A binder for this site has to cover a mixed surface: helices that display nonpolar side chains among polar and charged ones, flanked by loops. Burying nonpolar atoms is generally favorable, but burying a polar group without a partner has a cost.

The target is a DUF1844 domain-containing protein from a Poribacteria bacterium: MAEASNESSDSSQSTQDRPKLPPVDFSAFIAELGMTAVTYLGGYQNPETKEVLVDLEMAKRTIDTIDLLKEKTKGNLTAPESNLLDNTLYNLRMTYIRIANNPPPPPTPGTSESGSEAPSEETKPENE

The starting design is a 64-residue minibinder with two helices: PFYFAFSRFKGLSKSELKSAMESIEEQFKEMLKDLDDEELVEKVLKTLRKFFRYYEYEIIEALN

Predicted starting complex, target first:
């Protein structure tokens, strides 16, 4: 039985079977940045502490990065690229403001209960 | 970019990482509901899922 002492993270042989990144695409790049901002804005609950992790400084930096890209690409985007960028930037800013005004409570050690559960509205997606 | 934000989740099991990525996807999907371009939204969500698979693999491999 082999030991589990293989602490080397050498993945130099991992050119097979690993998932591939999507092709380079400006819309994909914006989506990645948007998802990064969502992650910092509490789009993930820590399963160990059950708290939502918010990092407003990194969220703002990510949002400002998208804003910088909008400025640097002015006049150089296709309509779908521009629409995605503008929509993402707008919604991230709105979410940032909402979270900054009502941040989630900090985690507490040894307890799995954190903050009040906001009531979910009954969402009926409009006709898809 | 996304890799650095997600590195805070080192130590999660595979199922916990999958749950985290699904939660982030749902919140990002909510942001995209204002777009009036269903093809664009679907393309973006598919692209995000490819990022998720890539980072899930990278994090799991780093645990070994």

Every structure and outcome here is computed, and none is measured at the bench. Each mutant is compared with the parent, the best design so far. Replaced residues always belong to the binder.

Q: Phe28, in the first helix, rests on target Ala31, Gly34 and Val38. What does F28Y do?

A: Predicted affinity is about the same, so the parent stays. Tyr28 trades target Val38 for Met35, and its hydroxyl finds no partner.

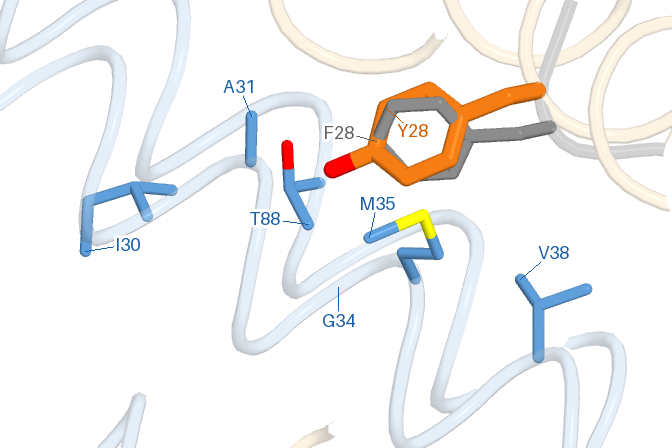
F28Y near target Ala31, Gly34, Met35 and Val38, with the old side chain gray, the new one orange and target residues blue. These views use one predicted model apiece and draw its polar contacts as dashes; some don't hold up in repeat predictions, and the text doesn't count them.

Q: Loop residue Leu12 touches target Tyr44, and Phe52, in the second helix, touches target Met35. How does L12W+F52M fare?

A: The modelled interface improves, making this the parent. Trp12 extends to target Gln45, Asn46 and Leu53, while Met52 stays on Met35. The broader ring may help, but the replacements are not tested separately.

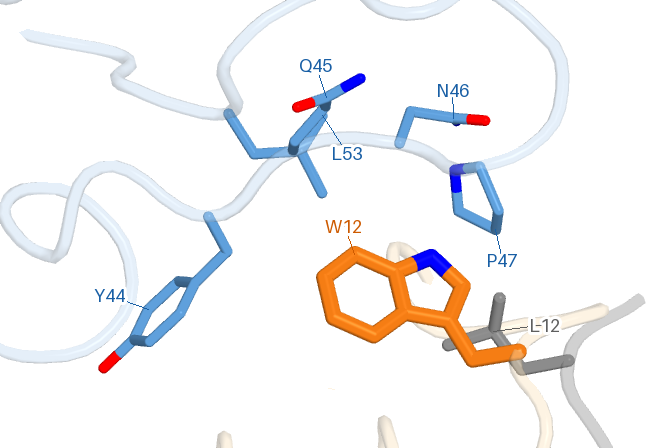
L12W beside target Tyr44, Gln45, Asn46 and Leu53.

Q: Phe2, in the N-terminal loop, lies against target Glu32 and Thr36. What follows from F2P?

A: Computed binding goes up, and Pro2 is carried forward. It touches only target Glu32, while binder Tyr55 gains target Met35. Proline restricts the backbone, which may steady the loop.

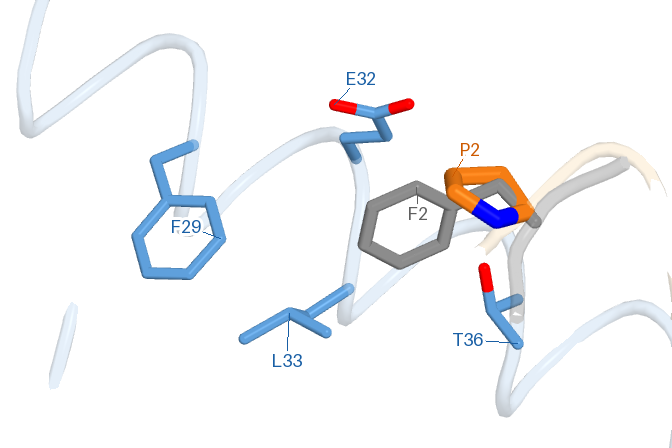
F2P near target Glu32 and Thr36.

Q: Leu40, in the second helix, meets target Pro80. Does L40Y matter?

A: Predicted affinity hardly moves, and Leu40 stays. Tyrosine adds target Leu84 and a hydrogen bond to Ser27, but binder Trp12 loses target Tyr44, perhaps offsetting the gain.

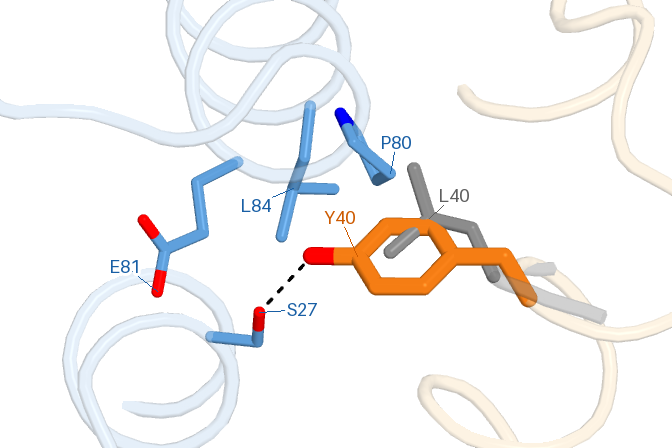
L40Y with target Ser27, Pro80 and Leu84.

Q: Loop residue Ala5 touches target Thr39 and Tyr40, and Ala20, in the first helix, touches target Tyr44. What about A5E+A20V?

A: The modelled interface holds level, so neither is kept. Glu5 hydrogen-bonds to target Tyr40 but leaves Thr39, possibly an even trade. Val20 stays on Tyr44.

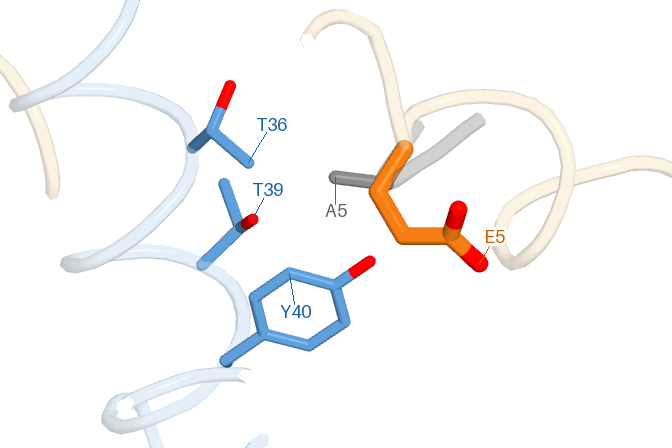
A5E near target Thr39 and Tyr40.

Q: In the second helix, Tyr55 hydrogen-bonds to target Glu32 and touches Met35, while Tyr57 covers target Arg18 and Pro19. What comes of Y55W+Y57D?

A: Computed binding goes down, and the tyrosines remain. Neither new residue holds a steady contact, even with target Arg18 available to pair with aspartate. Either loss could be responsible.

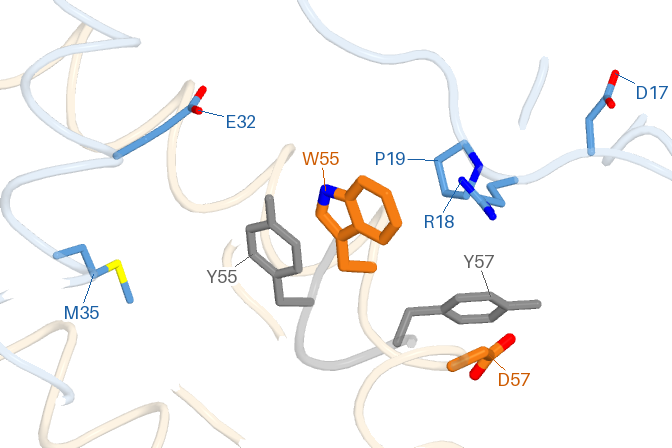
Y55W+Y57D with target Arg18, Pro19, Glu32 and Met35.

Q: Phe51, in the second helix, nestles among target Leu21, Pro22, Ala28, Glu32 and Met35. How does F51N compare?

A: Predicted affinity is far lower, so Phe51 stays. Asn51 hydrogen-bonds to target Glu32 but loses Leu21, Ala28 and Met35. A small polar group probably leaves this largely nonpolar pocket underfilled.

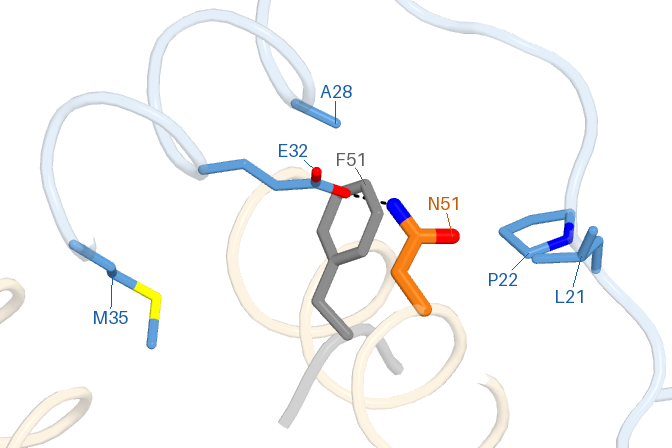
F51N among target Leu21, Pro22, Ala28, Glu32 and Met35.

Q: Glu16, in the first helix, touches target Pro47, and Arg53, in the second, touches target Pro19. What does E16N+R53L bring?

A: Computed binding is essentially unchanged, as is the parent. Each new side chain keeps its proline partner, suggesting that neither contact needs a charge.

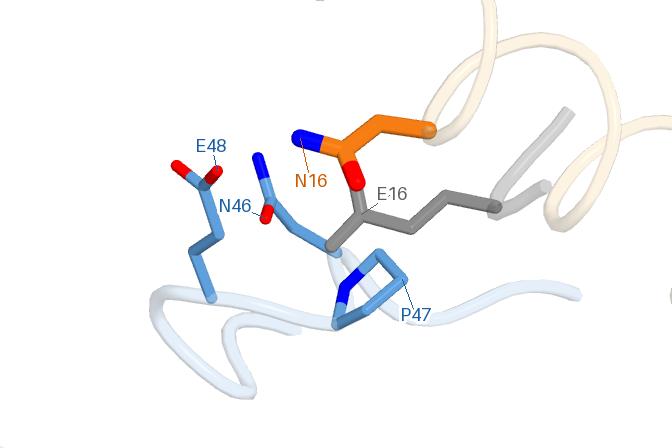
E16N beside target Pro47.

Q: Ala5 still sits against target Thr39 and Tyr40. What happens with A5P?

A: Predicted affinity is higher, and this becomes the parent. Pro5 keeps both partners while the loop shifts: binder Phe4 gains target Thr39, and binder Phe6 loses Met35 and Thr39. A stiffer backbone may favor this arrangement.

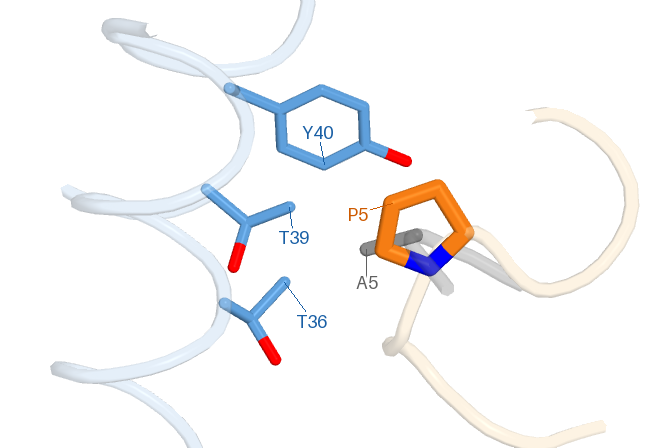
A5P against target Thr39 and Tyr40.

Q: Loop residue Arg8 hydrogen-bonds to target Tyr44 and the Thr39 backbone, and touches target Leu53. Binder Arg53 rests on target Pro19. How does R8F+R53L fare?

A: The modelled interface improves, and both are adopted. Phe8 exchanges the hydrogen bonds for packing against target Thr39, Tyr40 and Leu53, while binder Leu53 stays on Pro19. The earlier neutral mutant containing R53L points toward Phe8, without isolating it.

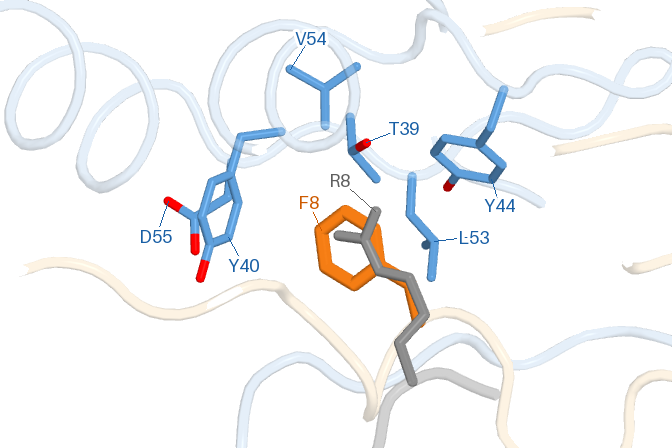
R8F among target Thr39, Tyr40, Tyr44 and Leu53.

Q: Phe51 occupies the pocket between target Leu21 and Met35. What does F51Y change?

A: Predicted affinity stays level, and phenylalanine is retained. Tyr51 preserves the packing and hydrogen-bonds to target Glu32. That bond may only repay the cost of taking the hydroxyl out of water.

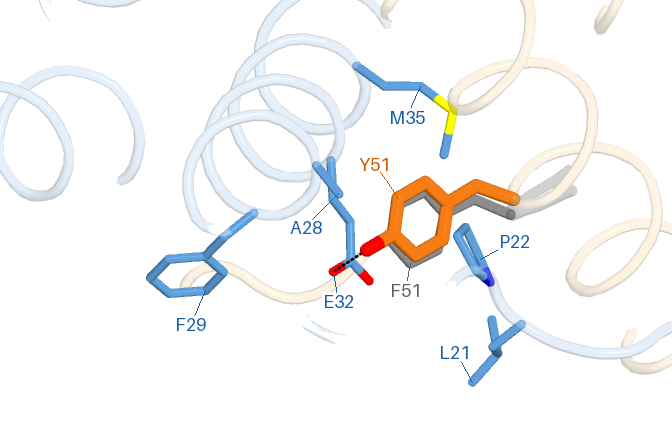
F51Y with target Leu21, Pro22, Ala28, Glu32 and Met35.

Q: Loop residue Phe9 lies on target Thr39 and Tyr44. What is the effect of F9V?

A: Computed binding goes down sharply, so Phe9 stays. Valine, probably too short, makes no lasting contact, and binder Tyr3 loses its backbone hydrogen bond to target Tyr40.

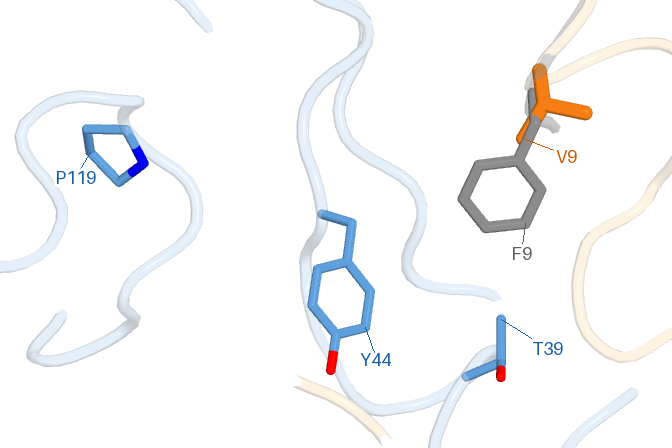
F9V near target Thr39 and Tyr44.

Q: Phe8 contacts target Thr39, Tyr40 and Leu53. Where does F8L lead?

A: The modelled interface deteriorates, and the parent stands. Leu8 loses target Thr39, and binder Tyr3 again loses its bond to Tyr40. Nonpolar character alone seems insufficient here.

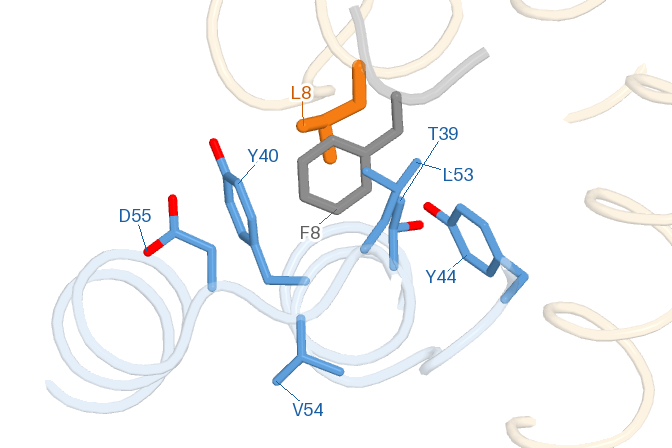
F8L with target Thr39, Tyr40 and Leu53.

Q: Phe28 now touches target Gly34 and Met35. How does F28Y fare in this parent?

A: Computed binding again shows no real change, and Phe28 stays. Tyrosine adds target Val38, but either ring appears to serve on this stretch of helix.

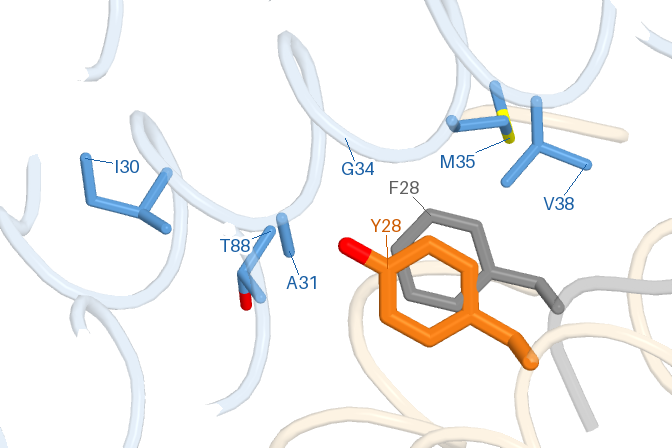
F28Y near target Gly34, Met35 and Val38.

Q: Phe8 lies on target Thr39, Tyr40 and Leu53, and Phe51 spans target Leu21 to Met35. What about F8R+F51I?

A: Predicted affinity is much the same, and neither is adopted. Arg8 loses target Thr39 but hydrogen-bonds to Tyr44, while Ile51 keeps only target Pro22 and Glu32. The contacts do not explain why so much lost packing is tolerated.

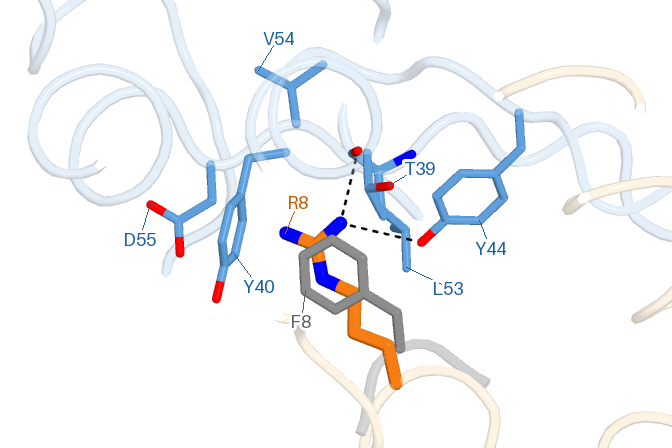
F8R among target Thr39, Tyr40, Tyr44 and Leu53.

Q: Pro2 has come to rest on target Thr62 and Thr65, and Phe51 sits in its pocket by target Ala28. What does P2N+F51W do?

A: Predicted affinity is lower, so both are dropped. Asn2 has no stable partner, and Trp51 loses target Ala28. A looser loop, an oversized ring or both could be the cause.

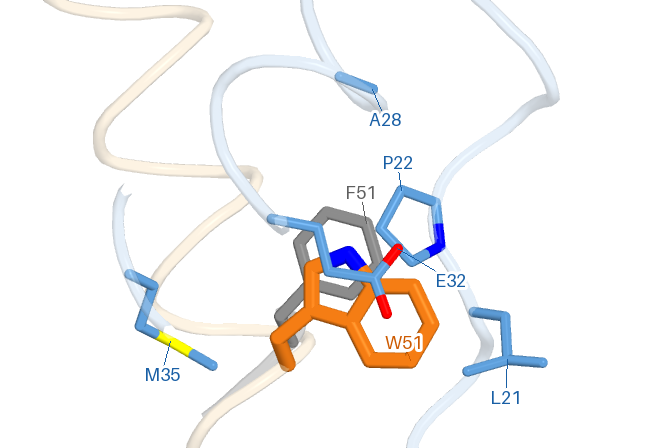
F51W with target Leu21, Pro22, Ala28, Glu32 and Met35.

Q: Loop residue Lys10 has no steady target contact, while Leu35, between the helices, leans on target Asn83 and Asn87. What results from K10R+L35Q?

A: The modelled interface deteriorates, leaving the parent in place. Arg10 also lacks a partner, Gln35 only grazes the target, and binder Met31 loses its backbone hydrogen bond to target Asn87. L35Q is the likelier cause, though it is not tested alone.

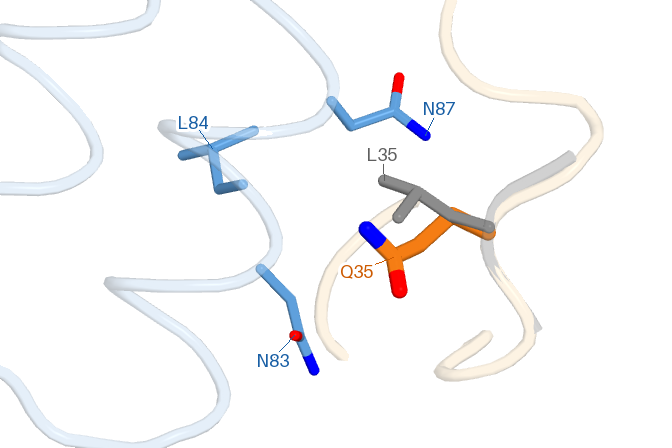
L35Q near target Asn83, Leu84 and Asn87.

Q: Phe8 meets target Thr39, Tyr40 and Leu53, and Lys50, in the second helix, meets target Pro22. How does F8I+K50Q compare?

A: Computed binding goes down, and neither is kept. Gln50 stays on target Pro22, but Ile8 reaches only Leu53, and binder Tyr3 loses its bond to Tyr40. The resemblance to F8L implicates position 8, without clearing K50Q.

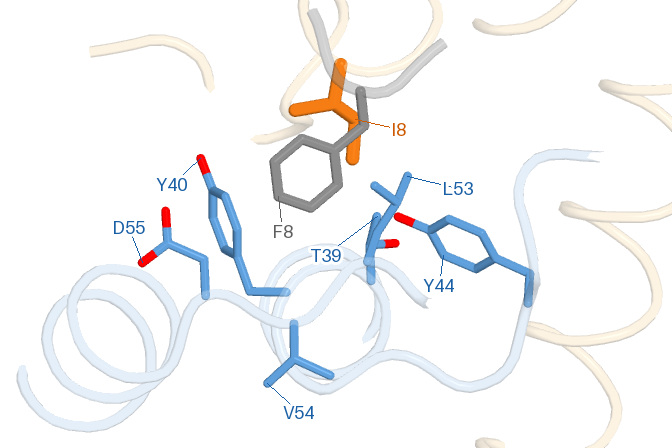
F8I near target Thr39, Tyr40 and Leu53.

The best design carries F2P+A5P+R8F+L12W+F52M+R53L and has a confidently modelled interface, with predicted affinity far higher than at the start: PPYFPFSFFKGWSKSELKSAMESIEEQFKEMLKDLDDEELVEKVLKTLRKFMLYYEYEIIEALN

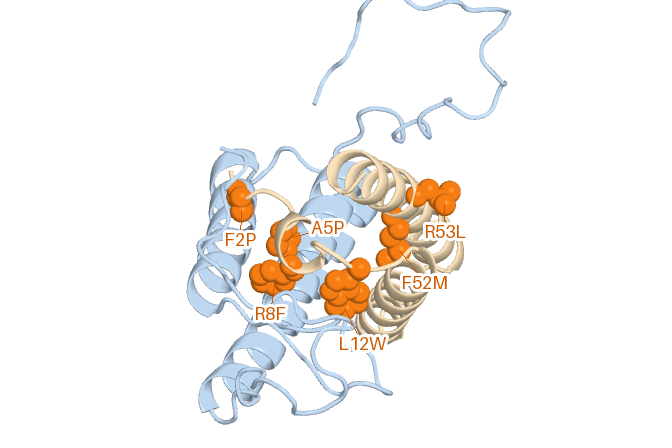
The final complex, with the target pale blue, the binder pale orange and side chains that differ from the start as orange spheres.

The predictions favor a stiff, aromatic N-terminal loop over target Thr39, Tyr40, Tyr44 and Leu53. That means prolines at binder positions 2 and 5, phenylalanines at 8 and 9 and, less certainly, tryptophan at 12. At position 51 they favor nonpolar bulk facing target Leu21, Pro22, Ala28 and Met35: phenylalanine or tyrosine serves, and isoleucine is tolerated in one combination. Either phenylalanine or tyrosine suits position 28. Paired replacements also support keeping Leu35, Tyr55 and Tyr57.

The models argue against smaller aliphatic side chains at 8 and 9, and against a small polar one at 51. They also give little reason to chase extra hydrogen bonds, since those added at positions 5, 40 and 51 bring no predicted gain.